Student: The target is a HEAT repeat domain-containing protein from Planctomycetia, with this sequence: MNADSQKFISELPNLLRLLAVPTTTHTAPELWNRIDAFGWEECYPVLLGALESNDSDVKQLVLSVICYAADTHGNEFVQPFESVVLALLEDEDRLVRMSAVLAVESLRAFEPEFVAALRFIVGYDEPILASQALITLLELDIDRSVILELAPLFRK

The starting minibinder is: MDRSYEYLFNFTMRSMKRFLAKMIRRLEKDDGDDDKNREKIRKLERLRKNMDKSMDRVERDGASEEDMDNLFNDFMWEFLKILAD

The two are predicted to dock like this:
């Protein structure tokens, strides 16, 4: 790892905080490109640390970069984040939970733990998150029995 | 009105509309009962139009979180009935 990469990695936590304050959808590609230029895998400890922090805006930004990386460059780039994404499905901030649900779809996480977490959101979370979680379950190619089991939860 | 909640509302509505489009494409390619599939496609297209109308109303007039929640429950219920049929 060269000096430019070490300098970038040391500054990345501050950059994430600066970028997280405004709306962020167009910054995910820019941030991905900057991280990739210095080594995506070498930035994992900083990105994981950001996802474990108390800063909801930073968590949302990093999740959006993870979704972009998975959607654009492949799921293998983001597999190390699966366990922290699973934990973020239980975050106290609704925007972080929504971002985590979207990340599950991008990661194509079919493991029983993710399915169980999404089903819990369908049953017990706010209607908007429940709806997105069900859409995500359907995208993961969960069979028609999921529809029959979960549909009554949306009936008033 | 909570702008953060309206952002989530719009985002999830767009996500649902993308999934509806995928379902329509799957039904168009399905070799099964053509009459049943065409009826499901018509219902899904009507649902999309109703979702668009609701998104326009929320943008124009605003809505409470409760109103947006009720809209999602109604749309998800209708969607799931169409798929389960």
């Amino acid at each position: 790892m060269n000096a430019d990469s070490q300098k970038f990695i040391s500054e990345l936590p501050n950059l994430l905080r600066l970028l997280a304050v405004p709306t962020t959808t167009h910054t995910a590609p820019e941030l991905w490109n900057r991280i990739d230029a210095f080594g995506w895998e070498e930035c994992y400890p900083v990105l994981l640390g950001a996802l474990e922090s108390n800063d909801s805006d930073v968590k949302q930004l990093v999740l959006s970069v993870i979704c972009y990386a998975a959607d654009t460059h492949g799921n293998e780039f983001v597999q190390p984040f699966e366990s922290v994404v699973l934990a973020l499905l239980e975050d106290e901030d609704r925007l972080v939970r929504m971002s985590a649900v979207l990340a599950v779809e991008s990661l194509r996480a079919f493991e029983p733990e993710f399915v169980a977490a999404l089903r819990f959101i369908v049953g017990y979370d706010e209607p908007i998150l429940a709806s997105q979680a069900l859409i995500t379950l359907l995208e993961l190619d969960i069979d028609r029995s999921v529809i029959l089991e979960l549909a009554p939860l949306f009936r008033k | 009105m909570d702008r953060s909640y309206e952002y989530l509302f719009n985002f999830t509505m767009r996500s649902m509309k993308r999934f509806l489009a995928k379902m329509i494409r799957r039904l168009e390619k399905d070799d099964g009962d053509d009459d049943k599939n065409r009826e499901k496609i018509r219902k899904l297209e009507r649902l999309r139009k109703n979702m668009d109308k609701s998104m326009d109303r929320v943008e124009r007039d605003g809505a409470s979180e409760e109103d947006m929640d009720n809209l999602f429950n109604d749309f998800m219920w209708e969607f799931l009935k169409i798929l389960a049929d």

Tutor: Every structure and effect here is a computer prediction, with no lab measurement behind it.

Student: The first trial is A84->S, in the binder's third helix. A84 hydrogen-bonds through its backbone to target R144. What happens?

Tutor: The swap is predicted to be neutral. Serine keeps the same bond, probably because a backbone interaction depends little on the side chain. The starting design remains the baseline.

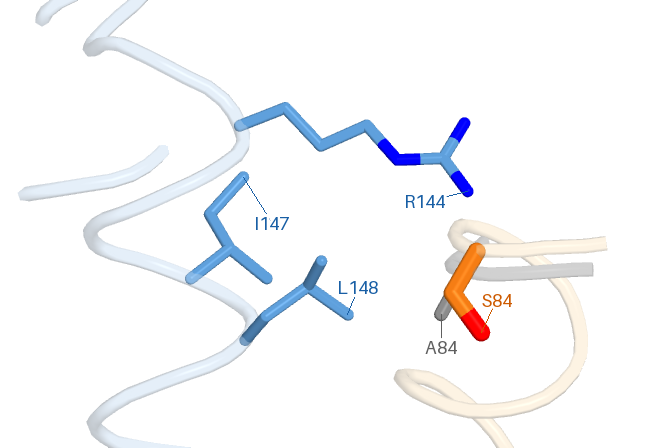
A84->S near target R144, I147 and L148, with the old side chain gray, the new one orange and target residues blue. In every panel, a dashed line is a polar contact in that particular model; a bond that most other predictions lack is treated as absent in the text.

Student: What about F11->I, in the first helix? F11 rests against target L102.

Tutor: Predicted binding is stronger, and this becomes the baseline. I11 still meets L102, while binder T12 gains contact with target S131 and a hydrogen bond to Q132, and binder S15 reaches target I135. The smaller hydrophobic side chain may let the helix settle closer.

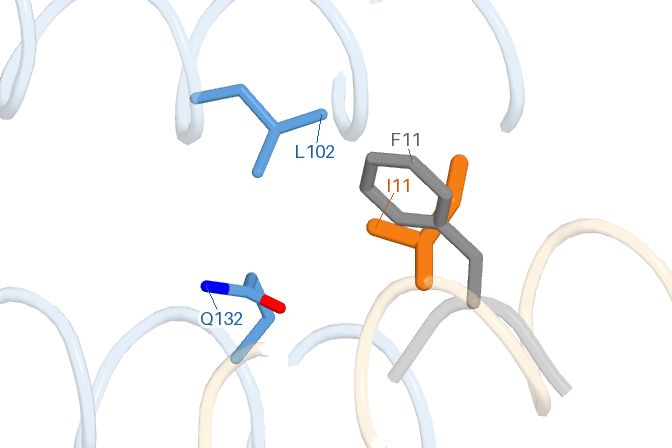
F11->I with target L102 and Q132.

Student: Next is N73->V + W77->N, in the third helix. N73 only grazes target P127 and F154, while W77 lies against A151 and R155.

Tutor: The pair is expected to help, so both join the baseline. V73 sits against target P127, F154 and K156, and N77 against F154. Valine plausibly suits that largely nonpolar patch better than asparagine, though neither swap can be credited alone. Elsewhere, binder D2 and S4 replace E65 as partners of target R94, and I11 reaches target M98.

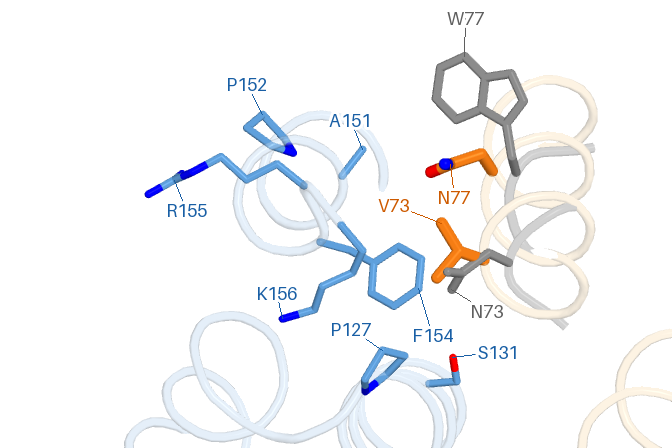
N73->V + W77->N among target P127, A151, F154, R155 and K156.

Student: And R3->S + T12->V? R3, in a loop, has no lasting target contact. T12, in the first helix, touches target I128, S131 and Q132.

Tutor: Predicted affinity is lower, so the baseline stands. V12 keeps only I128, and binder S4 loses its hydrogen bond to target R94. Removing threonine's hydroxyl beside polar residues could matter, but R3->S may also contribute.

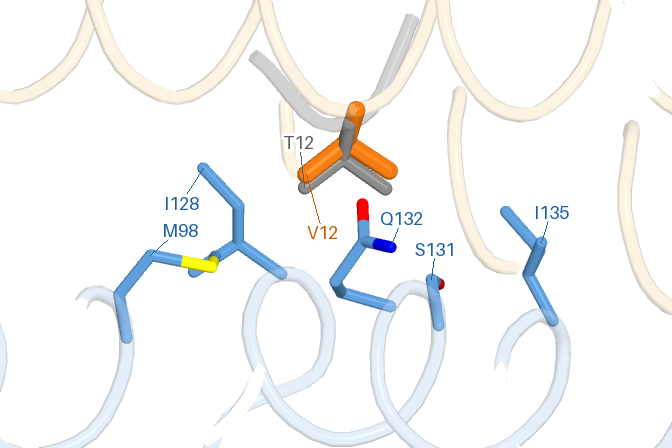
T12->V with target I128, S131 and Q132.

Student: Consider S4->Q + Y5->H + L8->V + I11->R, all in the first helix. S4 hydrogen-bonds to target R94 and touches L95, and Y5 meets I128. L8 contacts R94, L95 and M98, and I11 contacts M98 and L102.

Tutor: Predicted binding is far weaker, and none is kept. Q4 loses the R94 bond, although H5 makes one. V8 trades R94 for I128, and R11 retains L102 but loses M98. A charge against hydrophobic L102 and a shorter side chain at position 8 are plausible costs, but they can't be separated here.

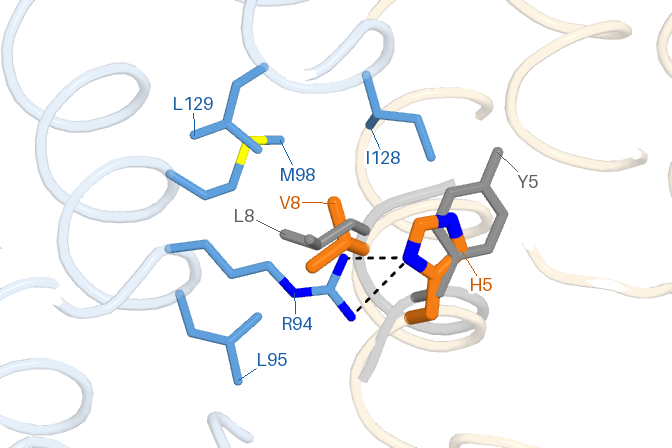
L8->V and Y5->H near target R94, L95, M98 and I128.

Student: How does Y5->D + F72->Q + V73->K + L80->Q fare? Y5 touches target I128. In the third helix, F72 meets target I128 and S131, V73 meets P127, F154 and K156, and L80 meets L134 and A151.

Tutor: The set is predicted to be deleterious and is dropped. D5 forms a salt bridge with target R94 and Q72 hydrogen-bonds to S131, but both leave I128. K73 keeps only P127, and Q80 trades L134 for F154. The new polar bonds probably don't repay the lost hydrophobic contact.

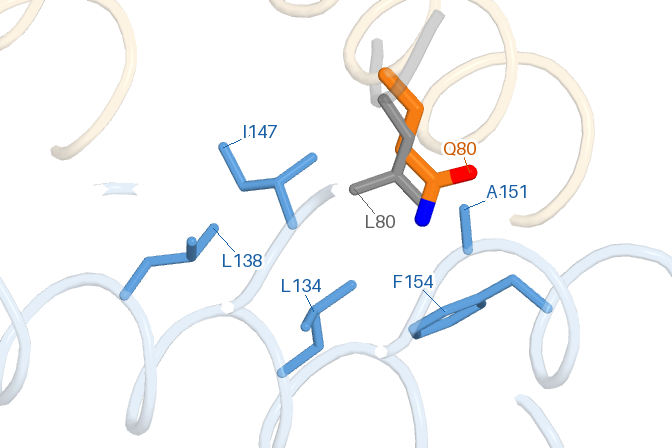
L80->Q with target L134, A151 and F154.

Student: What of T12->V + D52->H? T12 again starts against target I128, S131 and Q132, while D52, in the second helix, has no regular target partner.

Tutor: This pair is predicted to be harmless, leaving the baseline unchanged. V12 again holds only I128, and H52 stays off the interface. So valine can be tolerated here, and the earlier decline can't simply be blamed on the missing hydroxyl.

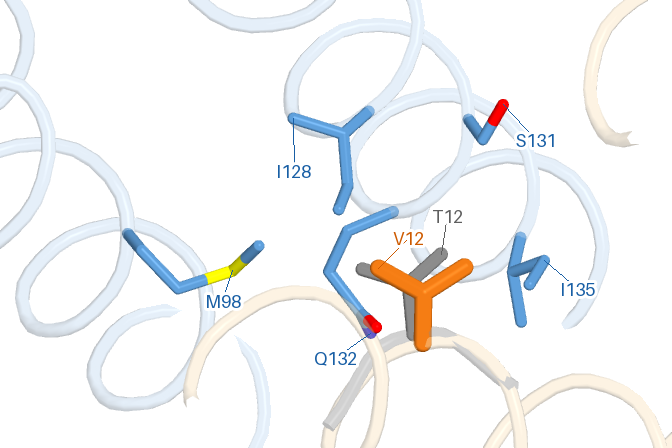
T12->V beside target M98, I128, S131 and Q132.

Student: Now S4->L + I11->L + T12->I + N77->S. On the target, S4 touches R94 and L95, I11 touches M98 and L102, T12 touches I128, S131 and Q132, and N77 touches F154.

Tutor: Predicted affinity is much lower, so these are discarded. L4 cannot hydrogen-bond through its side chain to R94, L11 hardly reaches L102, and S77 only brushes F154. I12 gains M98 but loses S131. Several contacts loosen together, which suggests that shape matters as well as hydrophobicity, without identifying one culprit.

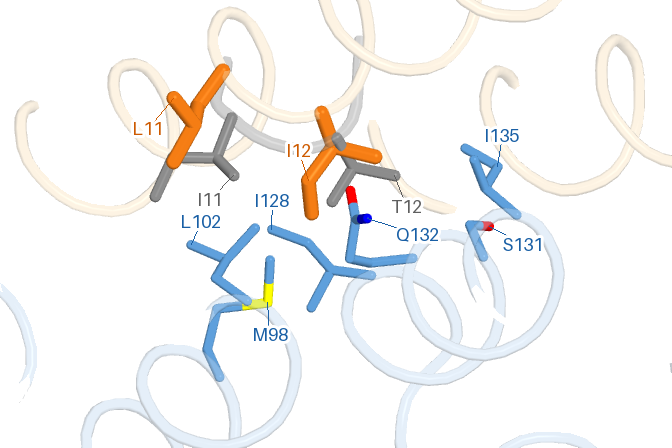
T12->I and I11->L near target M98, L102, I128 and Q132.

Student: What does Y5->H do alone? The tyrosine leans on target I128.

Tutor: It is predicted to be neutral and isn't adopted. H5 keeps I128 and adds a hydrogen bond to target R94, but binder D2 loses its salt bridge to that arginine, so the changes may cancel. This swap alone evidently doesn't explain the large drop in the earlier set containing it.

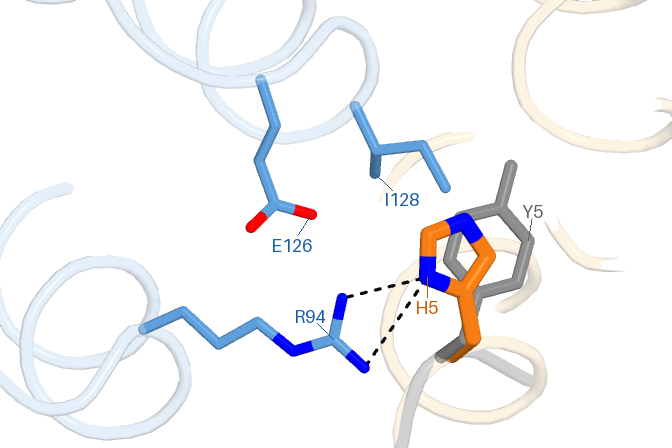
Y5->H with target R94, E126 and I128.

Student: And M16->L, in the first helix? In the baseline, M16 makes only glancing contact with target I135.

Tutor: Predicted binding is about the same, so methionine stays. L16 sits more fully against I135, yet that brings no clear gain. Either hydrophobic side chain seems adequate.

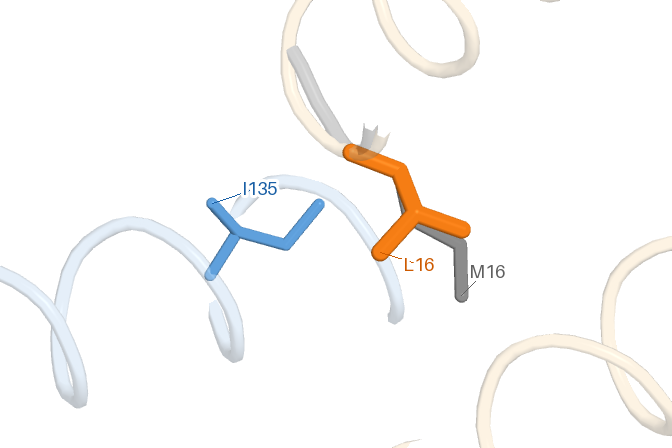
M16->L beside target I135.

Student: Take S15->A + E45->K. S15, in the first helix, hydrogen-bonds to target Q132. E45, in the second, makes no persistent target contact.

Tutor: Together they are expected to hurt, and neither is kept. A15 lacks the hydroxyl and only skims Q132 and I135, while K45 finds no target partner. The lost hydrogen bond is the likeliest cause, though the charge reversal could act indirectly.

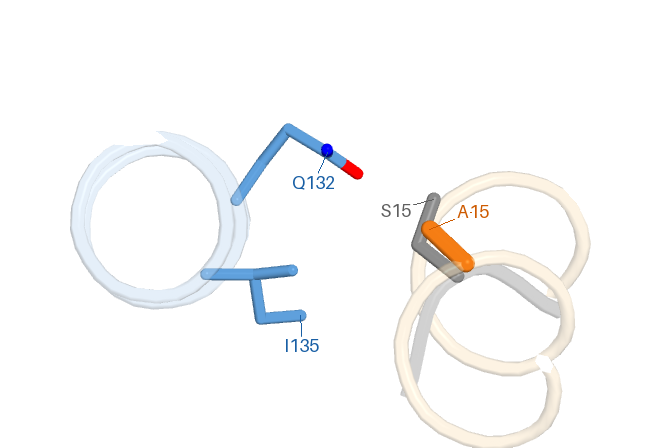
S15->A with target Q132 and I135.

Student: What about S4->D + T12->V + R18->S + R38->K? S4 touches target R94 and L95, and T12 touches I128, S131 and Q132. R18, in the first helix, forms salt bridges with target E105 and E139. R38, in the second, is off the interface.

Tutor: The combination is predicted to be neutral, so the baseline holds. D4 keeps only L95 and V12 only I128, while S18 and K38 have no stable target contacts. The salt bridges appear dispensable in this combination, perhaps because water competes for exposed charges.

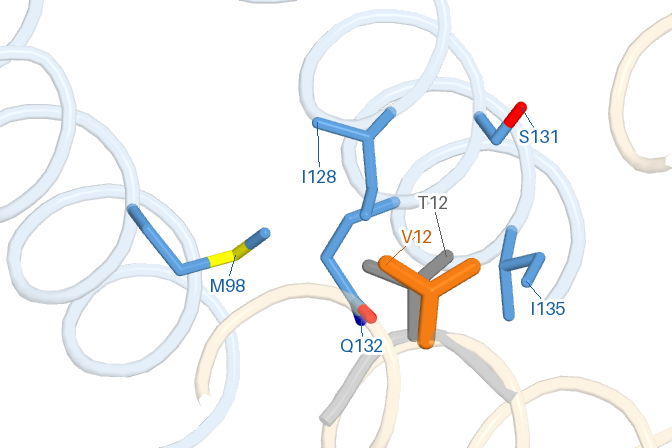
T12->V near target I128, S131, Q132 and I135.

Student: Then Y5->H + D85->E? Y5 rests on target I128, and D85, at the binder's tail, has no consistent target contact.

Tutor: Predicted affinity is essentially unchanged, and neither is carried forward. H5 again bonds to target R94 as binder D2 lets go, apparently an even exchange. E85 stays clear of the target.

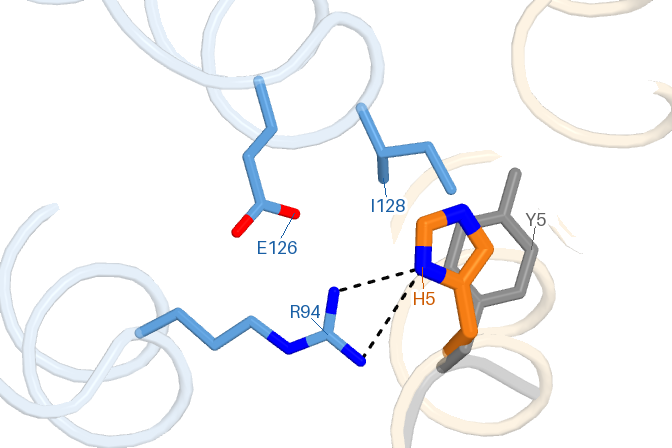
Y5->H near target R94, E126 and I128.

Student: How about Y5->H + T12->V + F72->V + K81->D? Y5 touches target I128, T12 touches I128, S131 and Q132, and F72 touches I128 and S131. K81, in the third helix, has no settled target partner.

Tutor: This set is predicted to be beneficial and becomes the baseline. D81 forms a salt bridge with target R155, and binder N77 now hydrogen-bonds to R155 too. H5 bonds to target R94, V12 keeps all of threonine's partners, and V72 touches the target only lightly. Placing a negative charge near R155 is an attractive explanation, and shrinking position 72 may let V12 fit better, but neither is tested alone.

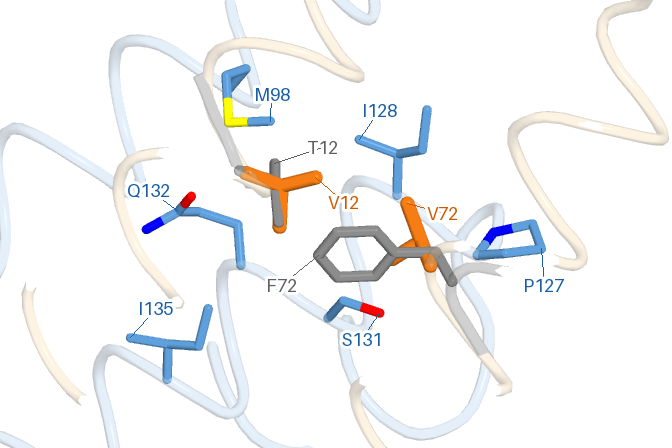
T12->V and F72->V among target P127, I128, S131 and Q132.

Student: And D85->E on this baseline? D85 now has a backbone hydrogen bond to target R144.

Tutor: The swap is predicted to be harmless, with no gain, so aspartate stays. E85 only brushes R144, suggesting that this terminal bond contributes little.

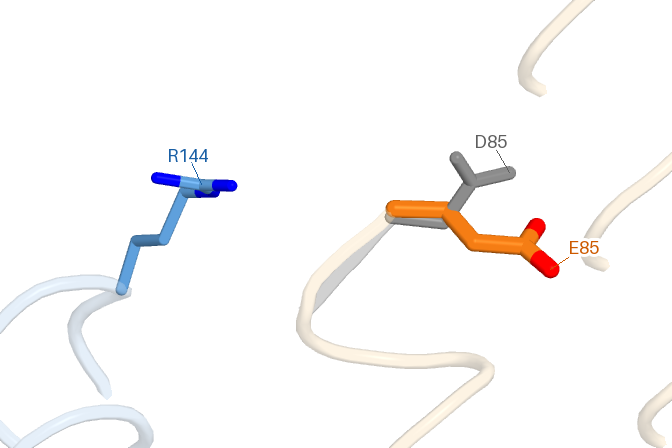
D85->E beside target R144.

Student: Which design comes out best overall?

Tutor: The one carrying Y5->H + F11->I + T12->V + F72->V + N73->V + W77->N + K81->D. Its predicted binding is far stronger than the start's, and its interface is modelled with confidence: MDRSHEYLFNIVMRSMKRFLAKMIRRLEKDDGDDDKNREKIRKLERLRKNMDKSMDRVERDGASEEDMDNLVVDFMNEFLDILAD

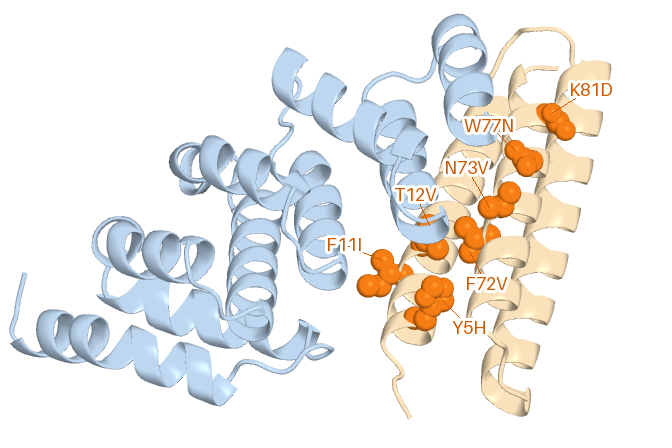
The whole final complex, with the target pale blue, the binder pale orange and side chains that differ from the start as orange spheres.

Student: So what does this target want from a binder?

Tutor: The predictions favor two helices with well-fitted hydrophobic faces. On the binder's first helix, L8 and I11 cover target L95, M98 and L102, with isoleucine preferred over phenylalanine at position 11. Position 12 takes threonine or valine against target I128, and position 16 takes methionine or leucine against I135. On the third helix, V73 and L80 cover target F154, L134 and A151. Binder F19 and M76 also make broad contact, though neither is varied.

The favored design adds polar partners: binder S4 and H5 for target R94, S15 for Q132, and N77 and an acidic D81 for R155. Large aromatics at binder positions 72 and 77 appear unnecessary, and the swaps at 84 and 85 change little.

The predictions argue against charged or polar replacements at binder positions 11, 73 and 80, shortening L8, and removing the S15 hydroxyl, although these warnings all come from combined swaps. An extra contact alone doesn't guarantee higher predicted affinity.